Mutating an antibody Fv against the 10 kDa chaperonin

The target was the 10 kDa chaperonin from Eutetramitia: MSSRLRKLVPLFDRVLIKRVKVPEATQIQGIYVPESAKTKQNPEGEVVAVGDKVSLKVGDKVLLPEYEGGKVKFDGEQFDMYREDEILCKISEQ

The starting Fv, numbered sequentially along each chain, was: VH: QVQLVQSGAEVKKPGSSVKVSCKASGYTFTDYYMHWVRQAPGQGLEWMGWINPEDGETQYNEKFKGRVTITADKSTSTAYMELSSLRSEDTAVYYCARELYLLYYWGQGTTVTVSS VL: DIQMTQSPSSLSASVGDRVTITCKASQNIDKDLAWYQQKPGKAPKSLISSAKNLASGVPSRFSGSGSGTDFTLTISSLQPEDFATYFCQQLNSEPGTFGQGTKVEIK

Structure prediction before any mutation:
Amino acid sequence: MSSRLRKLVPLFDRVLIKRVKVPEATQIQGIYVPESAKTKQNPEGEVVAVGDKVSLKVGDKVLLPEYEGGKVKFDGEQFDMYREDEILCKISEQ
Amino acid sequence: QVQLVQSGAEVKKPGSSVKVSCKASGYTFTDYYMHWVRQAPGQGLEWMGWINPEDGETQYNEKFKGRVTITADKSTSTAYMELSSLRSEDTAVYYCARELYLLYYWGQGTTVTVSS
Amino acid sequence: DIQMTQSPSSLSASVGDRVTITCKASQNIDKDLAWYQQKPGKAPKSLISSAKNLASGVPSRFSGSGSGTDFTLTISSLQPEDFATYFCQQLNSEPGTFGQGTKVEIK
């Protein structure tokens, strides 16, 4: 299947997010230590698509709540779906 | 801070090959497709193909199939486009662009001049 | 291949003018249409996705509309930095073909 021949179009105030990947977990002294346990920072994401009621823009970088959004797997890709009011902040670059 | 930095301009003779690089930074290289698009002088944009850096899967515009090879090096976060059997009509600026449902981030372009 | 035809191929306008550029697809592409701005010697800059959705960092004076085969990019009040060439691209089927461009020049 060619990538992105089909696109998800969020409804209402939903935002389709591509989360920034966290590096793979490493072991310390033979004990598995997940990367999430090493960092205390909220996950970040990039806005891929927006619903009609959304003020965020495609390409915006955002700070996400600690809980996961709706997990979405579509055409071999993985995304998270949030309602806009669950997204904490835009991240300003520069 | 997503950046796509391409290799420098090239002057080539007909019949030779060119390989343009595109080094990505500021994002997870394997999560996004990389596209190559060219623009001949005074002309519009022409899509050449894409690569999924995660698994190396590619798709090419039939116009270039057989002459274009797109590759990616995960360890250096660098995509490459190689065009062989160059002709004068291949003189163009070659761009890499990262896809996020559209080509939002673009490299600065690499001018390739093919002259006899 | 889906052919994309832009109109006009060029236009002259003054700062403050309302500018309208159209793009016509050779077959139905739903809303799978993007708009780009390109200045001489620079890479294209994404303006609009899915016919109407403004990309991050793009001023609100830009807007897009249309579905099916007929699409419009509008600049409500042209600014000095808006003199550029504008391209549409269909994203409905491969290859993702571009329009030939519309050059917006200072009058």

All structures and binding outcomes here were computed predictions, not measurements.

The binder bearing heavy-chain E57→K + E99→I and light-chain L54→F + E94→M was predicted to engage the target far less tightly than the starting design. It could not be placed reliably, so the cause was uncertain. Losing the salt bridge from heavy-chain E99 to target R4 may have contributed. The start remained the parent sequence, meaning the best design so far, which only an improvement replaced.

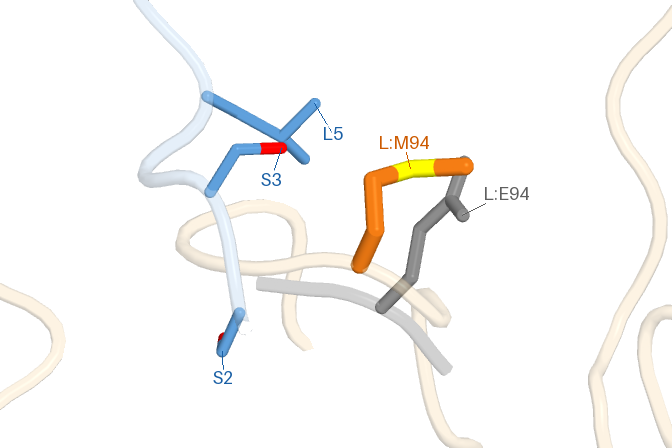
Light-chain E94→M, with the old side chain gray, the new one orange, and target S2, S3 and L5 blue. Throughout, dashed lines are the polar contacts of just the one model drawn; the description keeps to bonds found in a majority of the models.

Modelling heavy-chain T28→N + Y32→H + E57→M and light-chain D32→E suggested poorer binding. Heavy-chain N28 still lay against target K21, but H32 rested on target K18 and lacked the tyrosine's hydrogen bond to target E46. Heavy-chain Y105 bonded to that glutamate instead, apparently without making up for the combined changes.

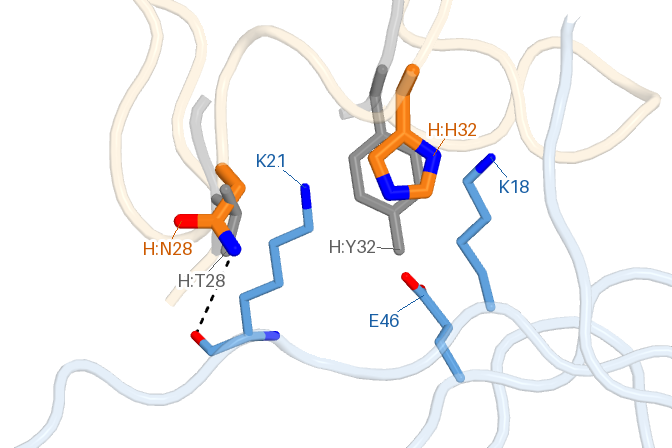
Heavy-chain Y32→H + T28→N with target K18, K21 and E46.

Relative to the parent sequence, heavy-chain Y33→K + E99→Y + L100→V and light-chain S56→D greatly weakened the predicted association. No dependable structure emerged. Plausible causes included removing the acid paired with target R4 and putting an aspartate where light-chain S56 had bonded to the acidic target D60.

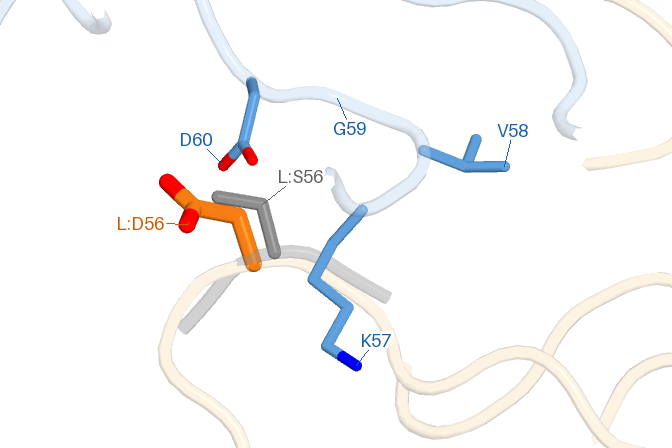
Light-chain S56→D laid onto the earlier pose, with target K57 to D60.

The binder was altered by heavy-chain L100→V and light-chain A55→M + S56→K + E94→H, and its modelled grip loosened. Light-chain K56 kept the backbone hydrogen bond to target V58 but lacked serine's bond to target D60. The bond to target S2 also went, and heavy-chain Y101 left target V48. No single mutation could be blamed.

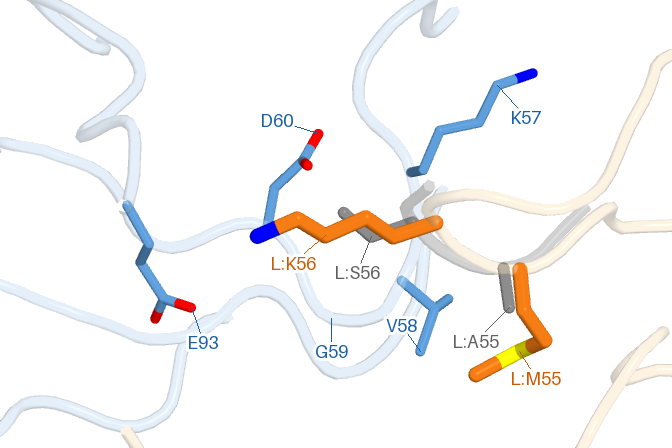
Light-chain S56→K + A55→M with target K57 to D60 and E93.

Carrying light-chain E94→Q, the binder formed a computed interaction that roughly matched that of the parent sequence. The glutamine only brushed target S3, whereas glutamate had hydrogen-bonded to target S2, so that bond appeared dispensable. The mutation was not kept.

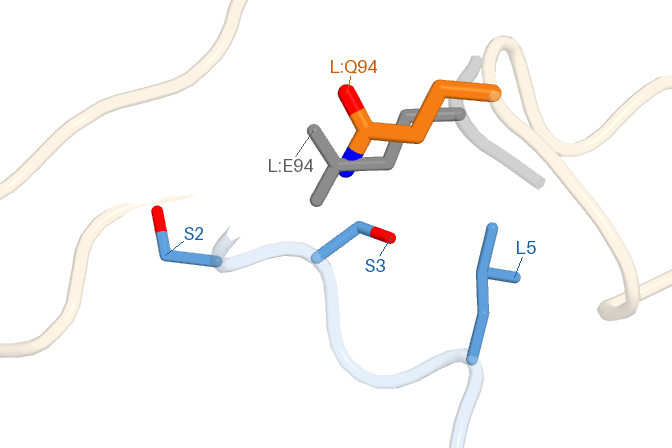
Light-chain E94→Q with target S2, S3 and L5.

The heavy-chain N52→K variant was expected to bind more strongly, and it became the parent sequence. In CDR-H2, asparagine had made no lasting contact, and the longer lysine just reached target G76. Heavy-chain Y101 meanwhile lost a backbone hydrogen bond to target K7. These contacts did not explain the gain.

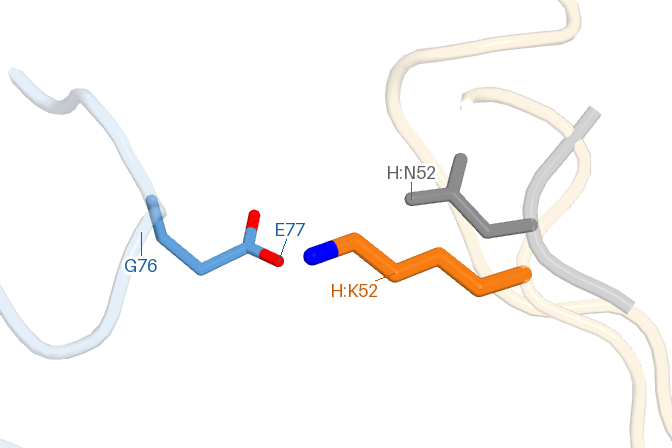
Heavy-chain N52→K with target G76 and E77.

The binder bearing heavy-chain D31→F + Y101→F and light-chain K52→Y + N92→W was predicted to engage the target far less tightly. Salt bridges to target K21 and D52 disappeared. Heavy-chain Y101 had nestled among target K7, L8, L16, V48 and A49 and hydrogen-bonded to the L8 backbone, whereas phenylalanine, lacking the hydroxyl, retained only V48. Any of these losses could have mattered.

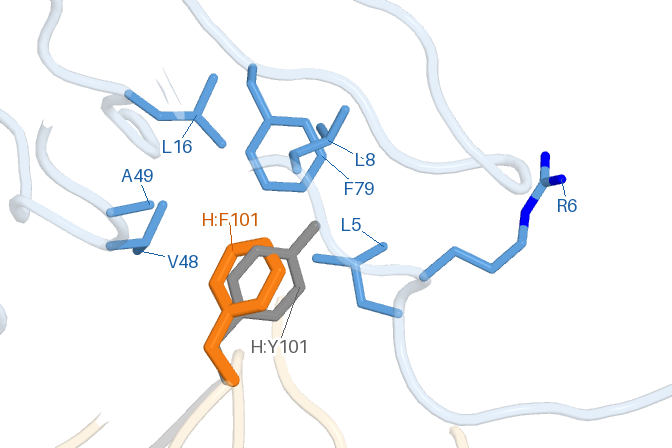
Heavy-chain Y101→F with target L8, L16, V48 and A49.

Modelling light-chain S93→M suggested essentially unchanged binding. Neither side chain made steady contact from this CDR-L3 position, so the added hydrophobic surface probably went unused. The parent sequence kept its serine.

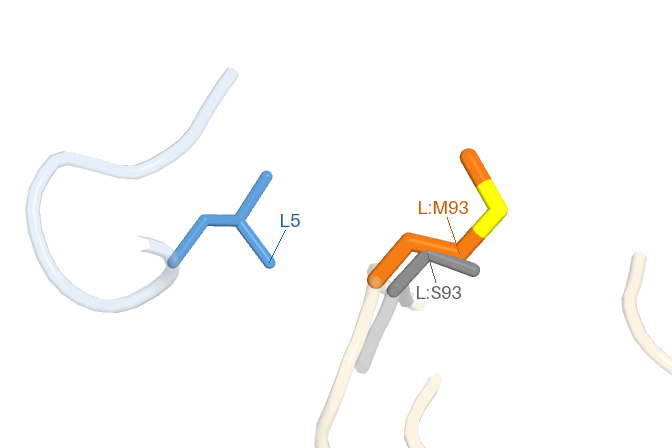
Light-chain S93→M with target L5.

Relative to the parent sequence, heavy-chain L102→F strengthened the predicted association and was carried forward. Leucine had rested against target V58, which the ring merely grazed. The benefit may have been indirect: in CDR-H1, heavy-chain D31 gained a backbone hydrogen bond to target K18, and heavy-chain Y32 settled against the same lysine.

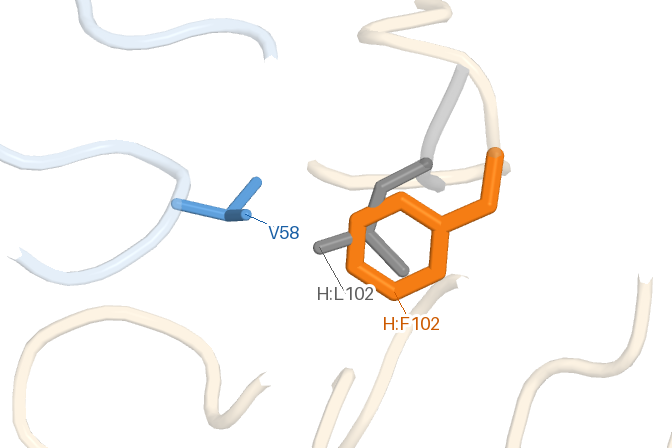
Heavy-chain L102→F with target V58.

The binder was altered by heavy-chain Y101→K, which sharply loosened its modelled grip. Lysine still bonded to the target L8 backbone but lay along target L5 and R6, abandoning L16, V48 and A49. The salt bridge from heavy-chain E99 to target R4 also broke. That nonpolar patch on the target's strands probably suited an aromatic ring much better than a flexible, charged side chain.

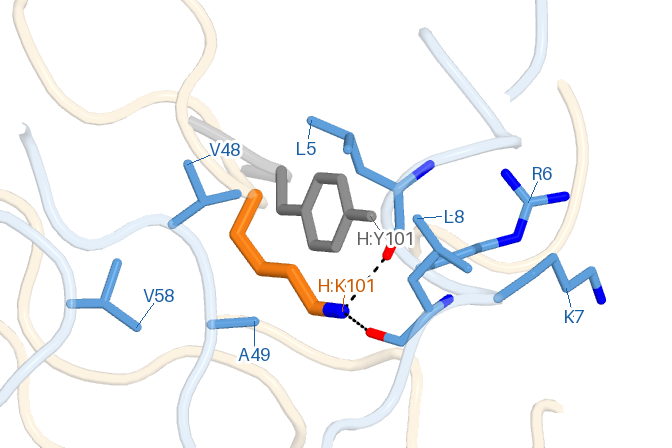
Heavy-chain Y101→K with target L5, R6, L8, V48 and A49.

Carrying heavy-chain L100→I, the binder formed a weaker computed interaction than the parent sequence. Leucine had fitted against target E46, V48 and V58, while isoleucine only skimmed V48, and neighbouring heavy-chain Y101 lost touch with target L16. Since the two isomers are similarly hydrophobic, branching close to the backbone likely spoiled the fit.

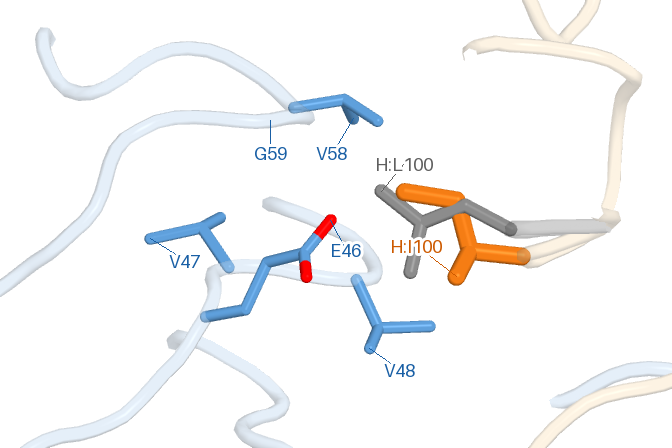
Heavy-chain L100→I with target E46, V48 and V58.

The variant with heavy-chain K52→N + F102→G and light-chain S50→M + N92→Y was expected to bind more strongly. Light-chain M50 reached target K7, which serine had not, and light-chain D32 also closed against that lysine. Heavy-chain G102 made no stable contact but may have left room for heavy-chain Y104, which now leaned on target V58 and hydrogen-bonded to its backbone. The other two positions had little or no contact. Individual contributions could not be separated, and all four mutations entered the parent sequence, restoring heavy-chain N52.

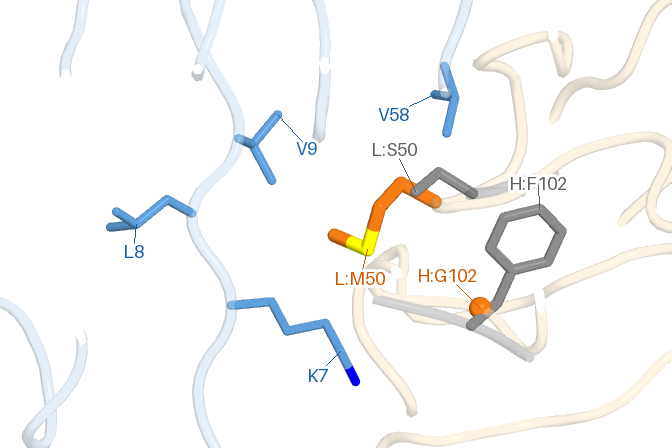
Light-chain S50→M and heavy-chain F102→G with target K7, L8, V9 and V58.

The binder bearing heavy-chain E57→D + Y101→F + Y104→F and light-chain K52→G was predicted to engage the target far less tightly. Hydrogen bonds to the backbone of target L8 and V58 vanished along with the tyrosine hydroxyls, and the salt bridge to target D52 was lost. The Fv shifted, bringing heavy-chain D31 near the like-charged target E77. Together, the missing polar links may have held it in position.

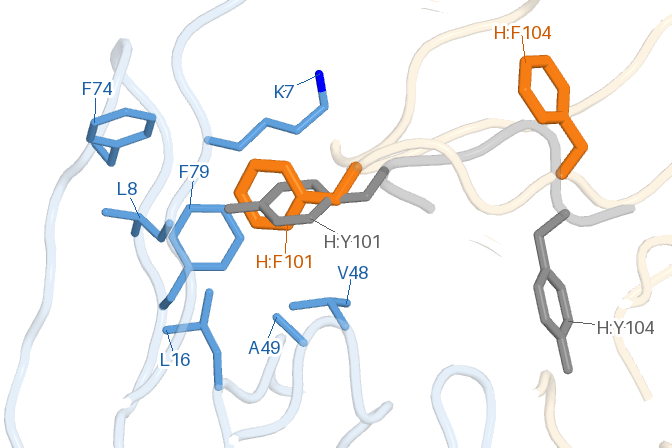
Heavy-chain Y101→F + Y104→F with target L8, L16, V48 and F79.

Modelling heavy-chain Y101→K and light-chain D32→E + M50→S + L54→I suggested much poorer binding. The resulting pose was too uncertain to interpret. The heavy-chain mutation had already been damaging alone, and changing two side chains that flanked target K7 may have added to the cost.

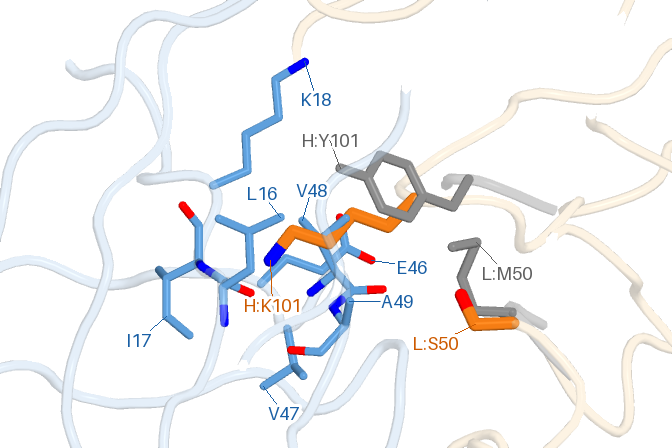
Heavy-chain Y101→K and light-chain M50→S laid onto the earlier pose, with target L16, V48 and A49.

Relative to the parent sequence, heavy-chain Y32→N + Y105→N and light-chain L54→D + S56→G greatly weakened the predicted association. New contacts could not be assigned with confidence. The mutations removed side chains that had hydrogen-bonded to target E46 and D60 and lain against target K18 and K57, possibly undermining both chains' footholds at once.

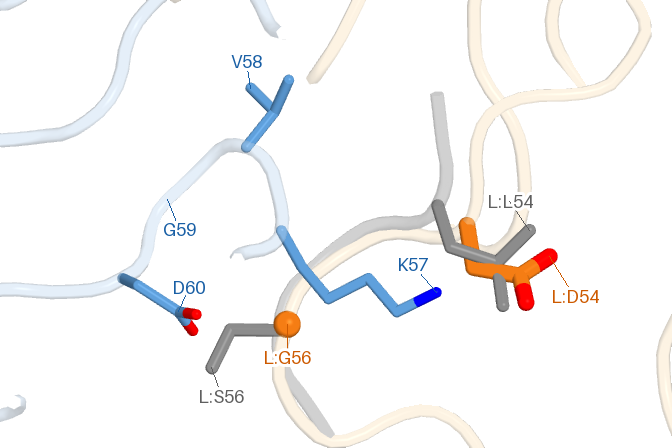
Light-chain S56→G + L54→D with target K57 to D60.

The binder was altered by heavy-chain Y32→K, and its modelled grip became far looser. Tyrosine had both rested on target K18 and hydrogen-bonded to target E46. Lysine formed a salt bridge with the glutamate but gave up the packing, and heavy-chain D31 lost its backbone bond to target K18. A positive charge may have been unwelcome so near that lysine.

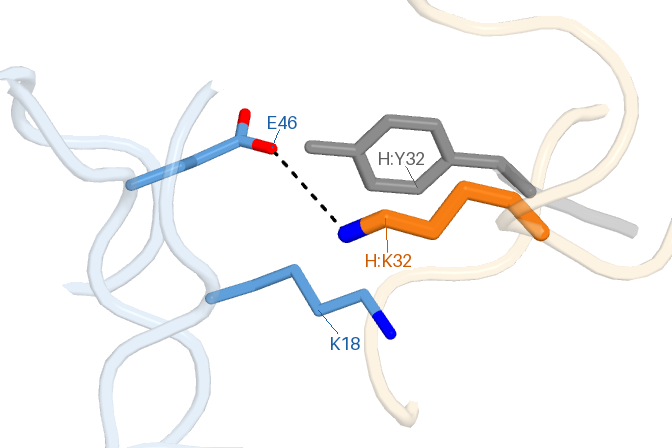
Heavy-chain Y32→K with target K18 and E46.

Carrying heavy-chain Y32→D, the binder formed a far weaker computed interaction than the parent sequence. Aspartate paired with target K18 but supplied neither the ring's packing nor its bond to target E46. With both charges faring badly, the site seemed to prefer a neutral aromatic residue able to serve both oppositely charged neighbours.

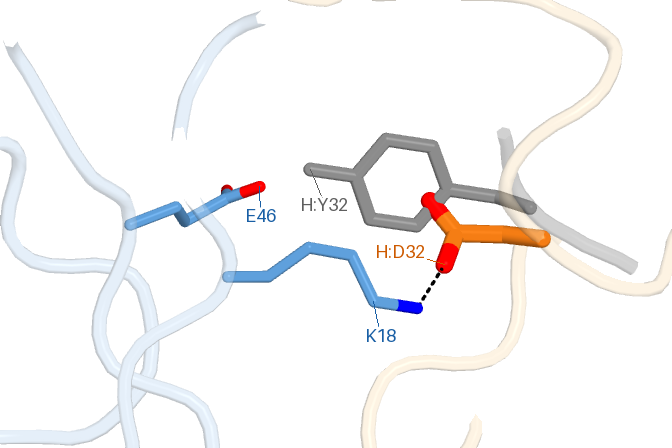
Heavy-chain Y32→D with target K18 and E46.

The variant with heavy-chain Y32→Q + Y101→K and light-chain S49→F + N53→Y was expected to bind much more weakly. It settled into no convincing arrangement. Losing two tyrosines that had each been sensitive to replacement was a likely cause, perhaps compounded by replacing light-chain N53, which had bonded to the target V50 backbone.

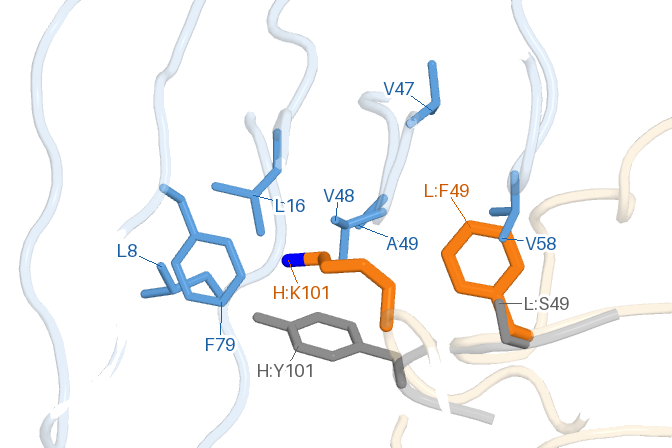
Heavy-chain Y101→K and light-chain S49→F laid onto the earlier pose, with target L8, L16, V48 and V58.

The best design overall differed from the start by heavy-chain L102→G and light-chain S50→M + N92→Y. It was predicted to bind far better than the start, with a confidently modelled interface. Its sequence was: VH: QVQLVQSGAEVKKPGSSVKVSCKASGYTFTDYYMHWVRQAPGQGLEWMGWINPEDGETQYNEKFKGRVTITADKSTSTAYMELSSLRSEDTAVYYCARELYGLYYWGQGTTVTVSS VL: DIQMTQSPSSLSASVGDRVTITCKASQNIDKDLAWYQQKPGKAPKSLISMAKNLASGVPSRFSGSGSGTDFTLTISSLQPEDFATYFCQQLYSEPGTFGQGTKVEIK

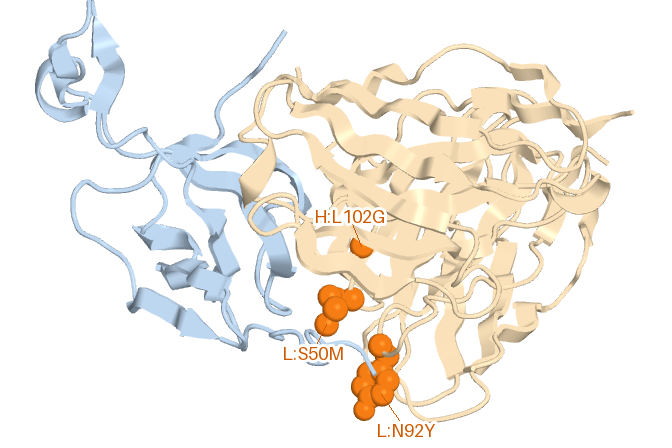
The final complex, with the target pale blue, the binder pale orange and the side chains that differ from the start as orange spheres.

The predictions favored tyrosine at heavy-chain 101, covering target L16, V48 and A49 while bonding to the L8 backbone, with leucine beside it at heavy-chain 100. They also favored tyrosine at heavy-chain 32, spanning target K18 and E46. Single mutations supported all three choices. Evidence was less direct for glycine at heavy-chain 102 with heavy-chain Y104 on target V58, and for methionine at light-chain 50 against target K7.

Around this core, the preferred model matched charges: heavy-chain D31, R98 and E99 met target K21, E46 and R4, and light-chain D32 and K52 met target K7 and D52. Light-chain N53, L54 and S56 added hydrogen bonds to target V50, V58 and D60. The predictions argued against exchanging the key tyrosines for charged residues, even to gain a salt bridge, and against β-branching at heavy-chain 100 or stripping several polar anchors at once.